# Reading a nanobody interface on HxsD

A tyrosine sits on a helix of the His-Xaa-Ser system protein HxsD, from Pseudoxanthomonas, beside a set of strands bearing both greasy and basic side chains. This surface is the target of a 125-residue nanobody. Every structure and binding effect here is calculated, not measured.

Target sequence: MDSIELELDAMFFDVDVIARTAYRYSGDFYVLVKSAGANHVVTLRPRTSDIDMADLAARFQTDACDDRLRAQVALHTGDLQRLLMREALESAEPKGDNRL

Starting nanobody: QVQLVESGGGSVQAGGSLRLSCAASGRTISTDLLAWFRQAPGKERENVAVITSSGGSTYYAESVKGRFTISRDNAKNTVYLQMNSLKPEDTAVYYCAADQDVIFAFGFDWGYDYWGQGTQVTVSS

Numbering is sequential along each chain, with no antibody scheme. The nanobody's CDR2 loop faces the target's helix around Asp16 and Tyr23, while CDR3 pairs its backbone with the target's strand at Val31 and Val33. All mutations are in the nanobody, and each design is compared with its parent, the best design so far.

## 1. What does methionine in place of Ser54 do?

Predicted binding is about the same. This CDR2 serine hydrogen-bonds to the target's Asp16, whereas methionine leans on Val15. The pose shifts, giving the nanobody's Asp99 a salt bridge to the target's Lys34 but costing contacts with Tyr23. Gains and losses may cancel, and the parent stays.

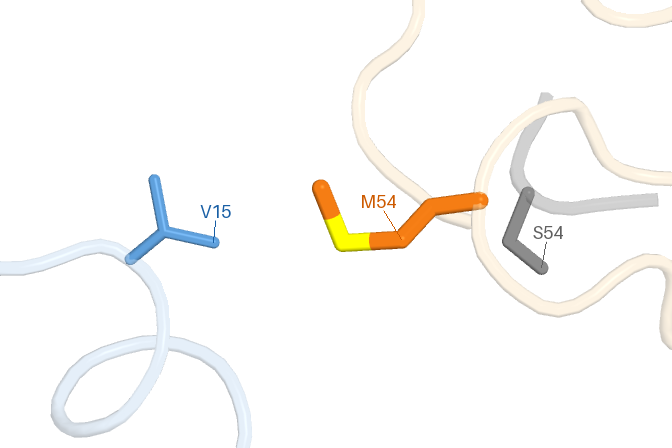
Methionine in place of Ser54 near the target's Val15, with the old binder overlaid on the new pose: old side chain gray, new orange, target blue. In every panel, a dashed line is a polar contact in that particular model; only those that persist from model to model count as bonds in the text.

## 2. What about glycine in place of Ser57?

The ranking hardly moves, so serine remains. Also in CDR2, it only grazes the target's Asp16, and glycine makes no lasting contact. There was apparently little to lose.

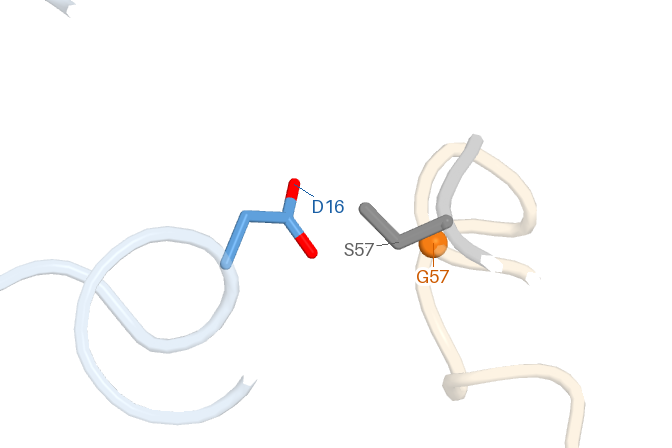
Glycine in place of Ser57, with the target's Asp16.

## 3. And leucine in place of Ser57?

This design ranks lower and is dropped. Leucine does rest against the target's Asp16, but a greasy group may shield that carboxylate from water without offering a hydrogen bond. More contact is not automatically useful.

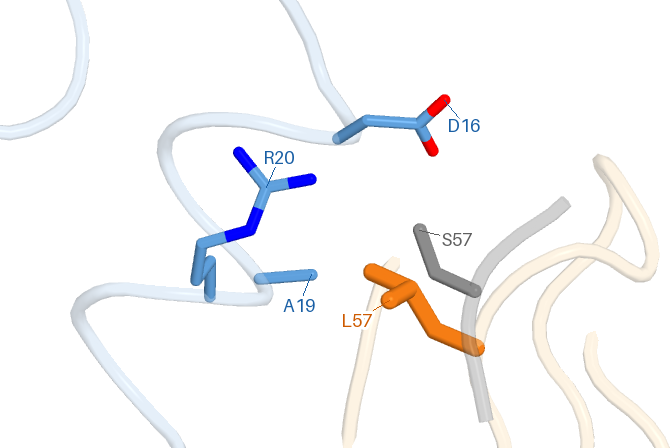
Leucine in place of Ser57, with the target's Asp16, Ala19 and Arg20.

## 4. What follows from glutamate in place of Trp110?

Predicted affinity rises sharply, and this design becomes the parent. The CDR3 tryptophan lay against the target's Leu32; glutamate instead forms a salt bridge with Arg45 on a strand. Pairing with that positive charge seems worth much more than the hydrophobic contact surrendered.

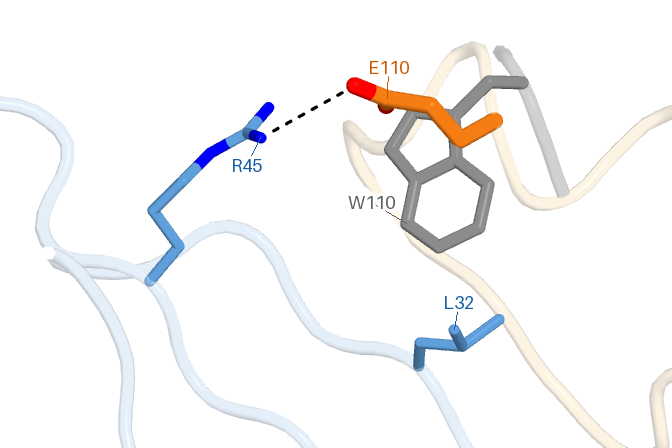
Glutamate in place of Trp110, with the target's Leu32 and Arg45.

## 5. How does serine in place of Tyr59 fare?

Predicted binding is far weaker, so tyrosine stays. From CDR2, its ring spans Ala19, Arg20 and Tyr23 on the target's helix, while serine reaches only Tyr23. That stretch of helix probably needs a broad side chain to cover it.

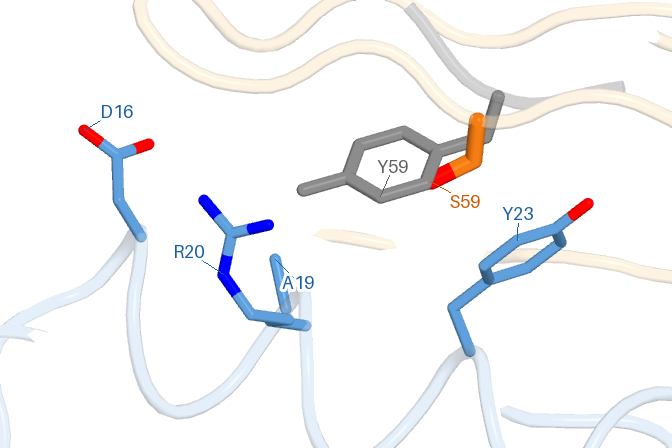
Serine in place of Tyr59, with the target's Asp16, Ala19, Arg20 and Tyr23.

## 6. What happens with tyrosine in place of Ala105?

The design ranks far lower and is discarded. Alanine, in CDR3, lightly brushes the target's Val31 and Leu32. With tyrosine the complex cannot be placed reliably, so there are no new contacts to read. A ring may be too bulky where the backbones pair.

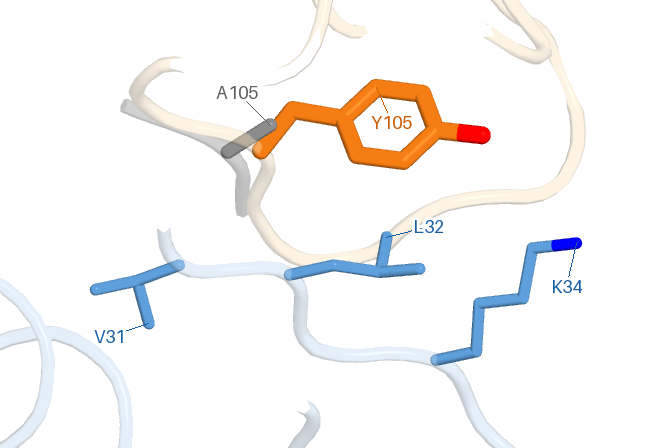
Tyrosine in place of Ala105, with the target's Val31, Leu32 and Lys34.

## 7. What of serine in place of Phe104, with glycine in place of Ala105?

Predicted affinity falls steeply, and neither mutation is kept. Phe104 normally nestles between the target's helix (Ala19, Ala22, Tyr23) and strand (Val31, Val33). No trustworthy pose emerges here. Emptying that hydrophobic groove and loosening the CDR3 backbone could both contribute.

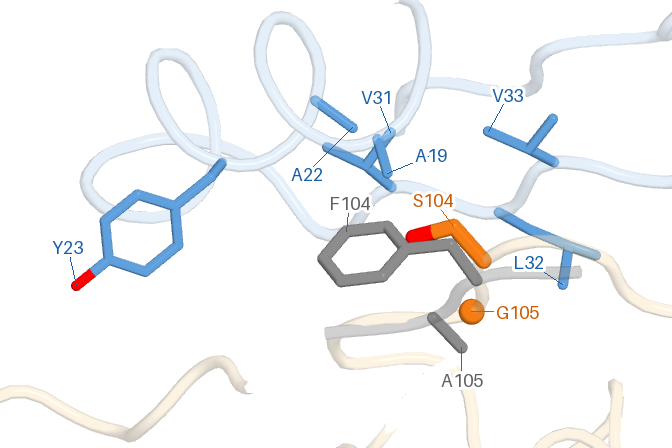
Serine in place of Phe104 and glycine in place of Ala105, with the target's Ala19, Tyr23, Val31 and Val33.

## 8. What do aspartate in place of Gly107 and valine in place of Phe108 bring?

Predicted binding is little changed, and the parent stands. In CDR3, aspartate meets the target's Tyr30 and forms a salt bridge with Arg47, both of which glycine only skimmed. Valine keeps Tyr30 but gives up the ring's contacts with Val31, Leu32 and Arg45. One mutation may offset the other, though neither is tested alone.

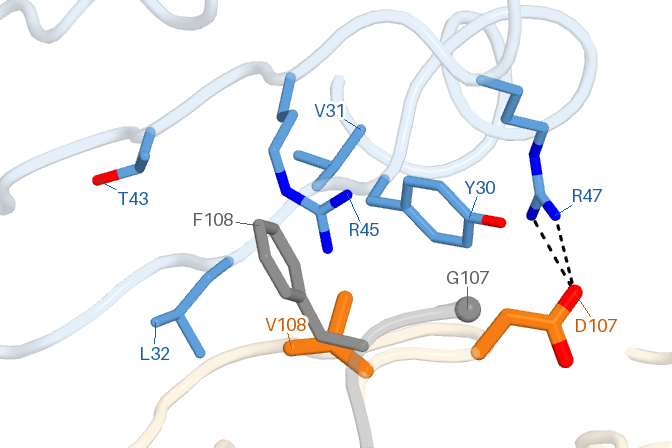
Aspartate in place of Gly107 and valine in place of Phe108, with the target's Tyr30, Leu32, Arg45 and Arg47.

## 9. How does valine in place of Phe104 compare?

It is expected to hurt badly and is not retained. Valine preserves the backbone hydrogen bond to the target's Val33 and still touches Ala19, but falls short of Ala22, Tyr23 and Val31. The nanobody's Phe106 picks up some of these contacts, apparently without making up the loss. Being hydrophobic seems insufficient; the side chain must fill the groove.

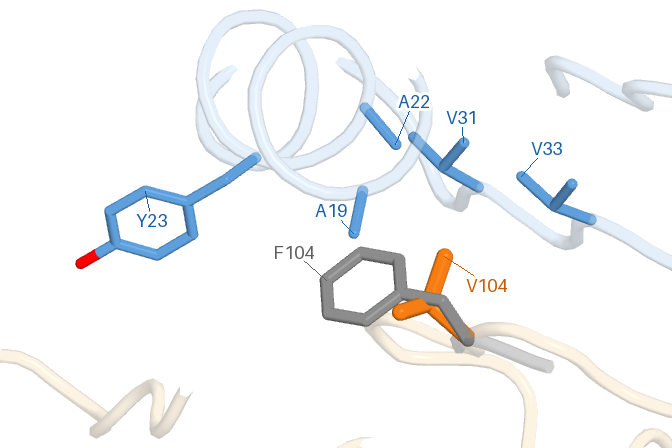
Valine in place of Phe104, with the target's Ala19, Ala22, Tyr23, Val31 and Val33.

## 10. What changes with asparagine in place of Ser54?

The design ranks about level with the parent, which stays. Asparagine gives up the hydrogen bond to the target's Asp16, making only glancing contact there and at Val15. As with methionine, that bond looks dispensable.

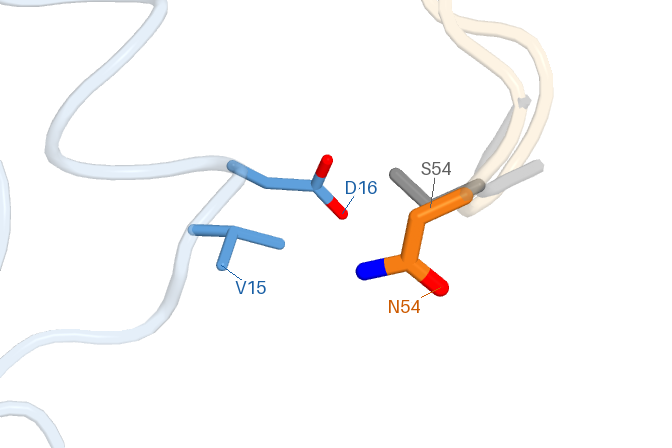
Asparagine in place of Ser54, with the target's Val15 and Asp16.

## 11. What comes of tyrosine in place of Phe104, with valine in place of Ala105?

Predicted binding is much weaker, and both are set aside. Tyrosine keeps the groove contacts and adds a hydrogen bond to the target's Ser26, while valine presses on Leu32. The nanobody's Phe106 loses touch with Ser26, but the contacts hardly explain so large a drop. Either added group could be crowding a tight fit.

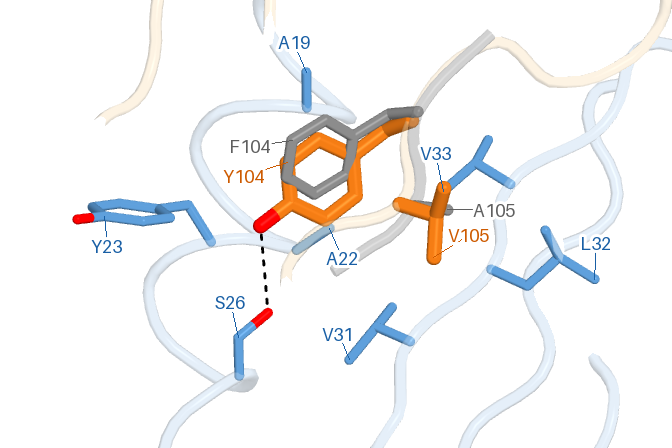
Tyrosine in place of Phe104 and valine in place of Ala105, with the target's Tyr23, Ser26, Leu32 and Val33.

## 12. Where do proline in place of Tyr59 and asparagine in place of Glu110 lead?

To a far lower ranking, leaving the parent unchanged. Proline, like serine earlier, touches only the target's Tyr23, and neutral asparagine loses the salt bridge to Arg45. Both losses plausibly matter, but their shares are unknown.

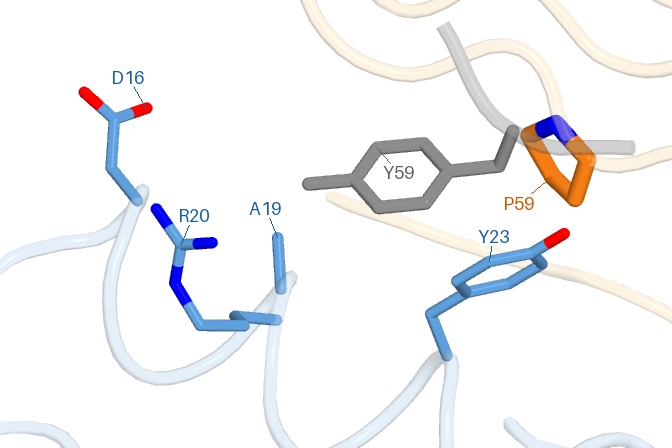
Proline in place of Tyr59, with the target's Asp16, Ala19, Arg20 and Tyr23.

## 13. How do tyrosine in place of Asp32 and glutamate in place of Ile103 fare?

Predicted affinity rises, making this the new parent. In CDR3, glutamate keeps isoleucine's contacts with the target's Val15, Val33, Lys34 and Ser35, along with the backbone bond to Val33, and now hydrogen-bonds to His40. Its carbon stem and polar tip may suit this mixed patch. The nanobody's position 32, in CDR1, has no steady target contact either way, but an indirect contribution cannot be excluded.

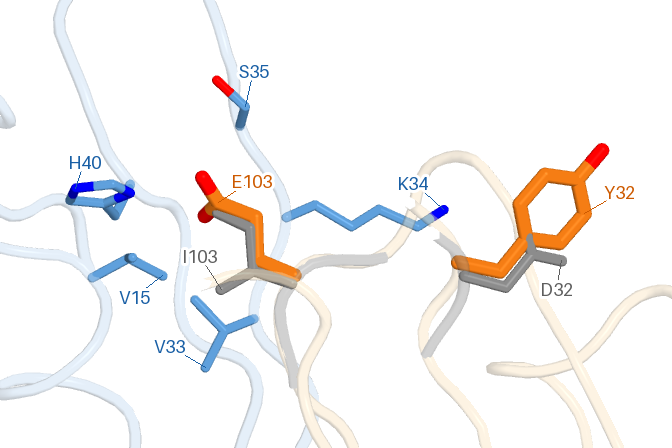
Tyrosine in place of Asp32 and glutamate in place of Ile103, with the target's Val15, Val33, Lys34, Ser35 and His40.

## 14. What about glycine in place of Ser54, with valine in place of Phe104?

The pair is expected to hurt greatly and goes no further. Glycine loses the bond to the target's Asp16, and valine again misses Ala22, Tyr23 and Val31. Valine is the likelier cause, since it produced a large drop by itself in design 9.

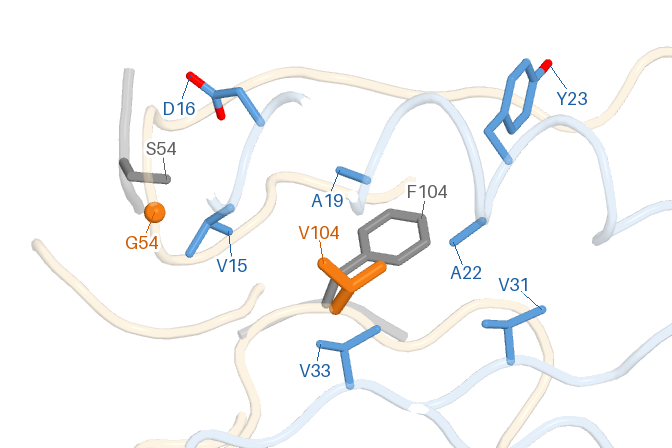
Glycine in place of Ser54 and valine in place of Phe104, with the target's Asp16, Ala22, Tyr23 and Val31.

## 15. What do glutamate in place of Asp109 and alanine in place of Gly111 do?

Predicted binding is stronger, and both CDR3 mutations pass into the parent. The contacts do not say why: position 109 stays clear of the target, and position 111 still only grazes its Leu32. Perhaps the pair steadies the loop around the nanobody's Glu110.

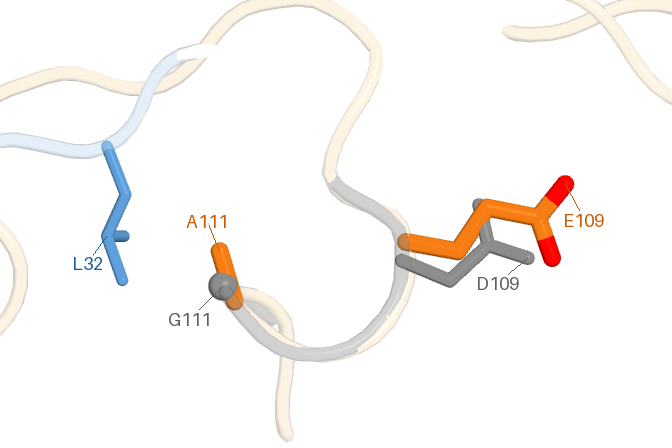
Glutamate in place of Asp109 and alanine in place of Gly111, with the target's Leu32.

## 16. And alanine in place of Ser54, with tyrosine in place of Glu110?

This design ranks lower, so the parent holds. Alanine cannot hydrogen-bond to the target's Asp16, and tyrosine merely brushes Arg45. Because position 54 tolerated methionine and asparagine, the missing salt bridge is the more probable cause.

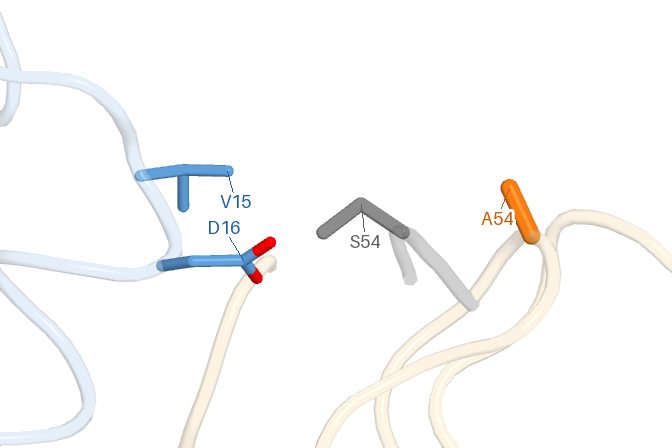
Alanine in place of Ser54, with the target's Val15 and Asp16.

## 17. What is the effect of glycine in place of Phe106?

Predicted affinity drops a long way, and phenylalanine stays. The CDR3 backbone still bonds to the target's Val31, but no ring lies against Tyr23 and Ser26. The nanobody's framework Lys65 also loses its hold on Tyr23. Backbone pairing alone seems inadequate, and glycine's flexibility may add to the cost.

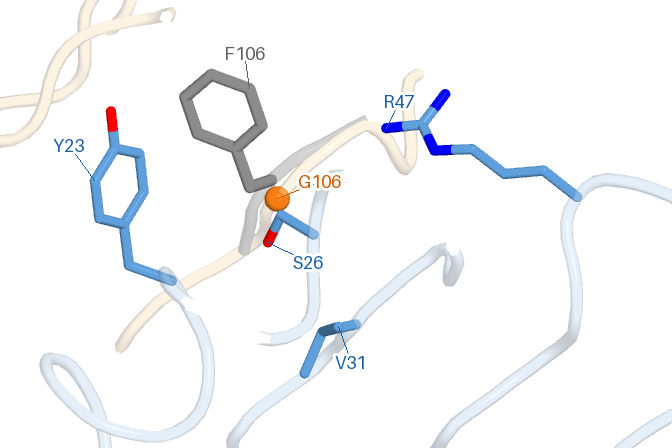
Glycine in place of Phe106, with the target's Tyr23, Ser26, Val31 and Arg47.

## 18. How do methionine in place of Ala105 and lysine in place of Glu110 compare?

Predicted binding is far weaker, and neither is adopted. Methionine touches the target's Leu32, as alanine already does in this parent. Lysine loses the salt bridge and brings a like charge to the position that faced Arg45. Repulsion and crowding are both plausible, and this design cannot separate them.

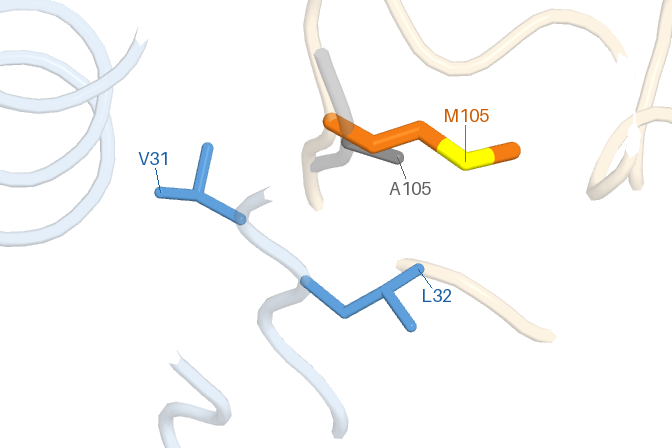
Methionine in place of Ala105, with the target's Val31 and Leu32.

## What does HxsD want from a binder?

Design 15 is the best overall, ranking far above the start with a confidently predicted interface. It carries Tyr32, Glu103, Glu109, Glu110 and Ala111.

Final nanobody: QVQLVESGGGSVQAGGSLRLSCAASGRTISTYLLAWFRQAPGKERENVAVITSSGGSTYYAESVKGRFTISRDNAKNTVYLQMNSLKPEDTAVYYCAADQDVEFAFGFEEAYDYWGQGTQVTVSS

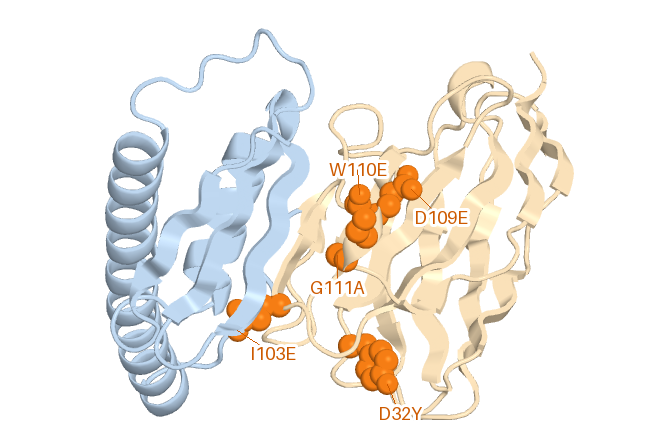
The final complex, target pale blue and nanobody pale orange, with side chains that differ from the start as orange spheres.

The predictions favor a CDR3 that pairs with the target's strand at Val31 and Val33 while aromatic side chains cover the helix. In the nanobody, that means Phe104 filling the groove, Phe106 against the target's Tyr23 and Ser26, and CDR2's Tyr59 across Ala19 and Tyr23.

Around this core, they favor glutamate at position 110, facing the target's Arg45. Glutamate at 103, beside the target's His40, also looks suitable, although it arrived with another mutation, as did each change at 32, 109 and 111. Position 54 appears tolerant.

The predictions argue against shrinking the aromatics at 59, 104 or 106, giving up the negative charge at 110, or putting a greasy side chain at 57 beside the target's Asp16. Alanine is the safest choice at 105, where every design carrying a replacement ranks far lower, though only tyrosine is tested alone.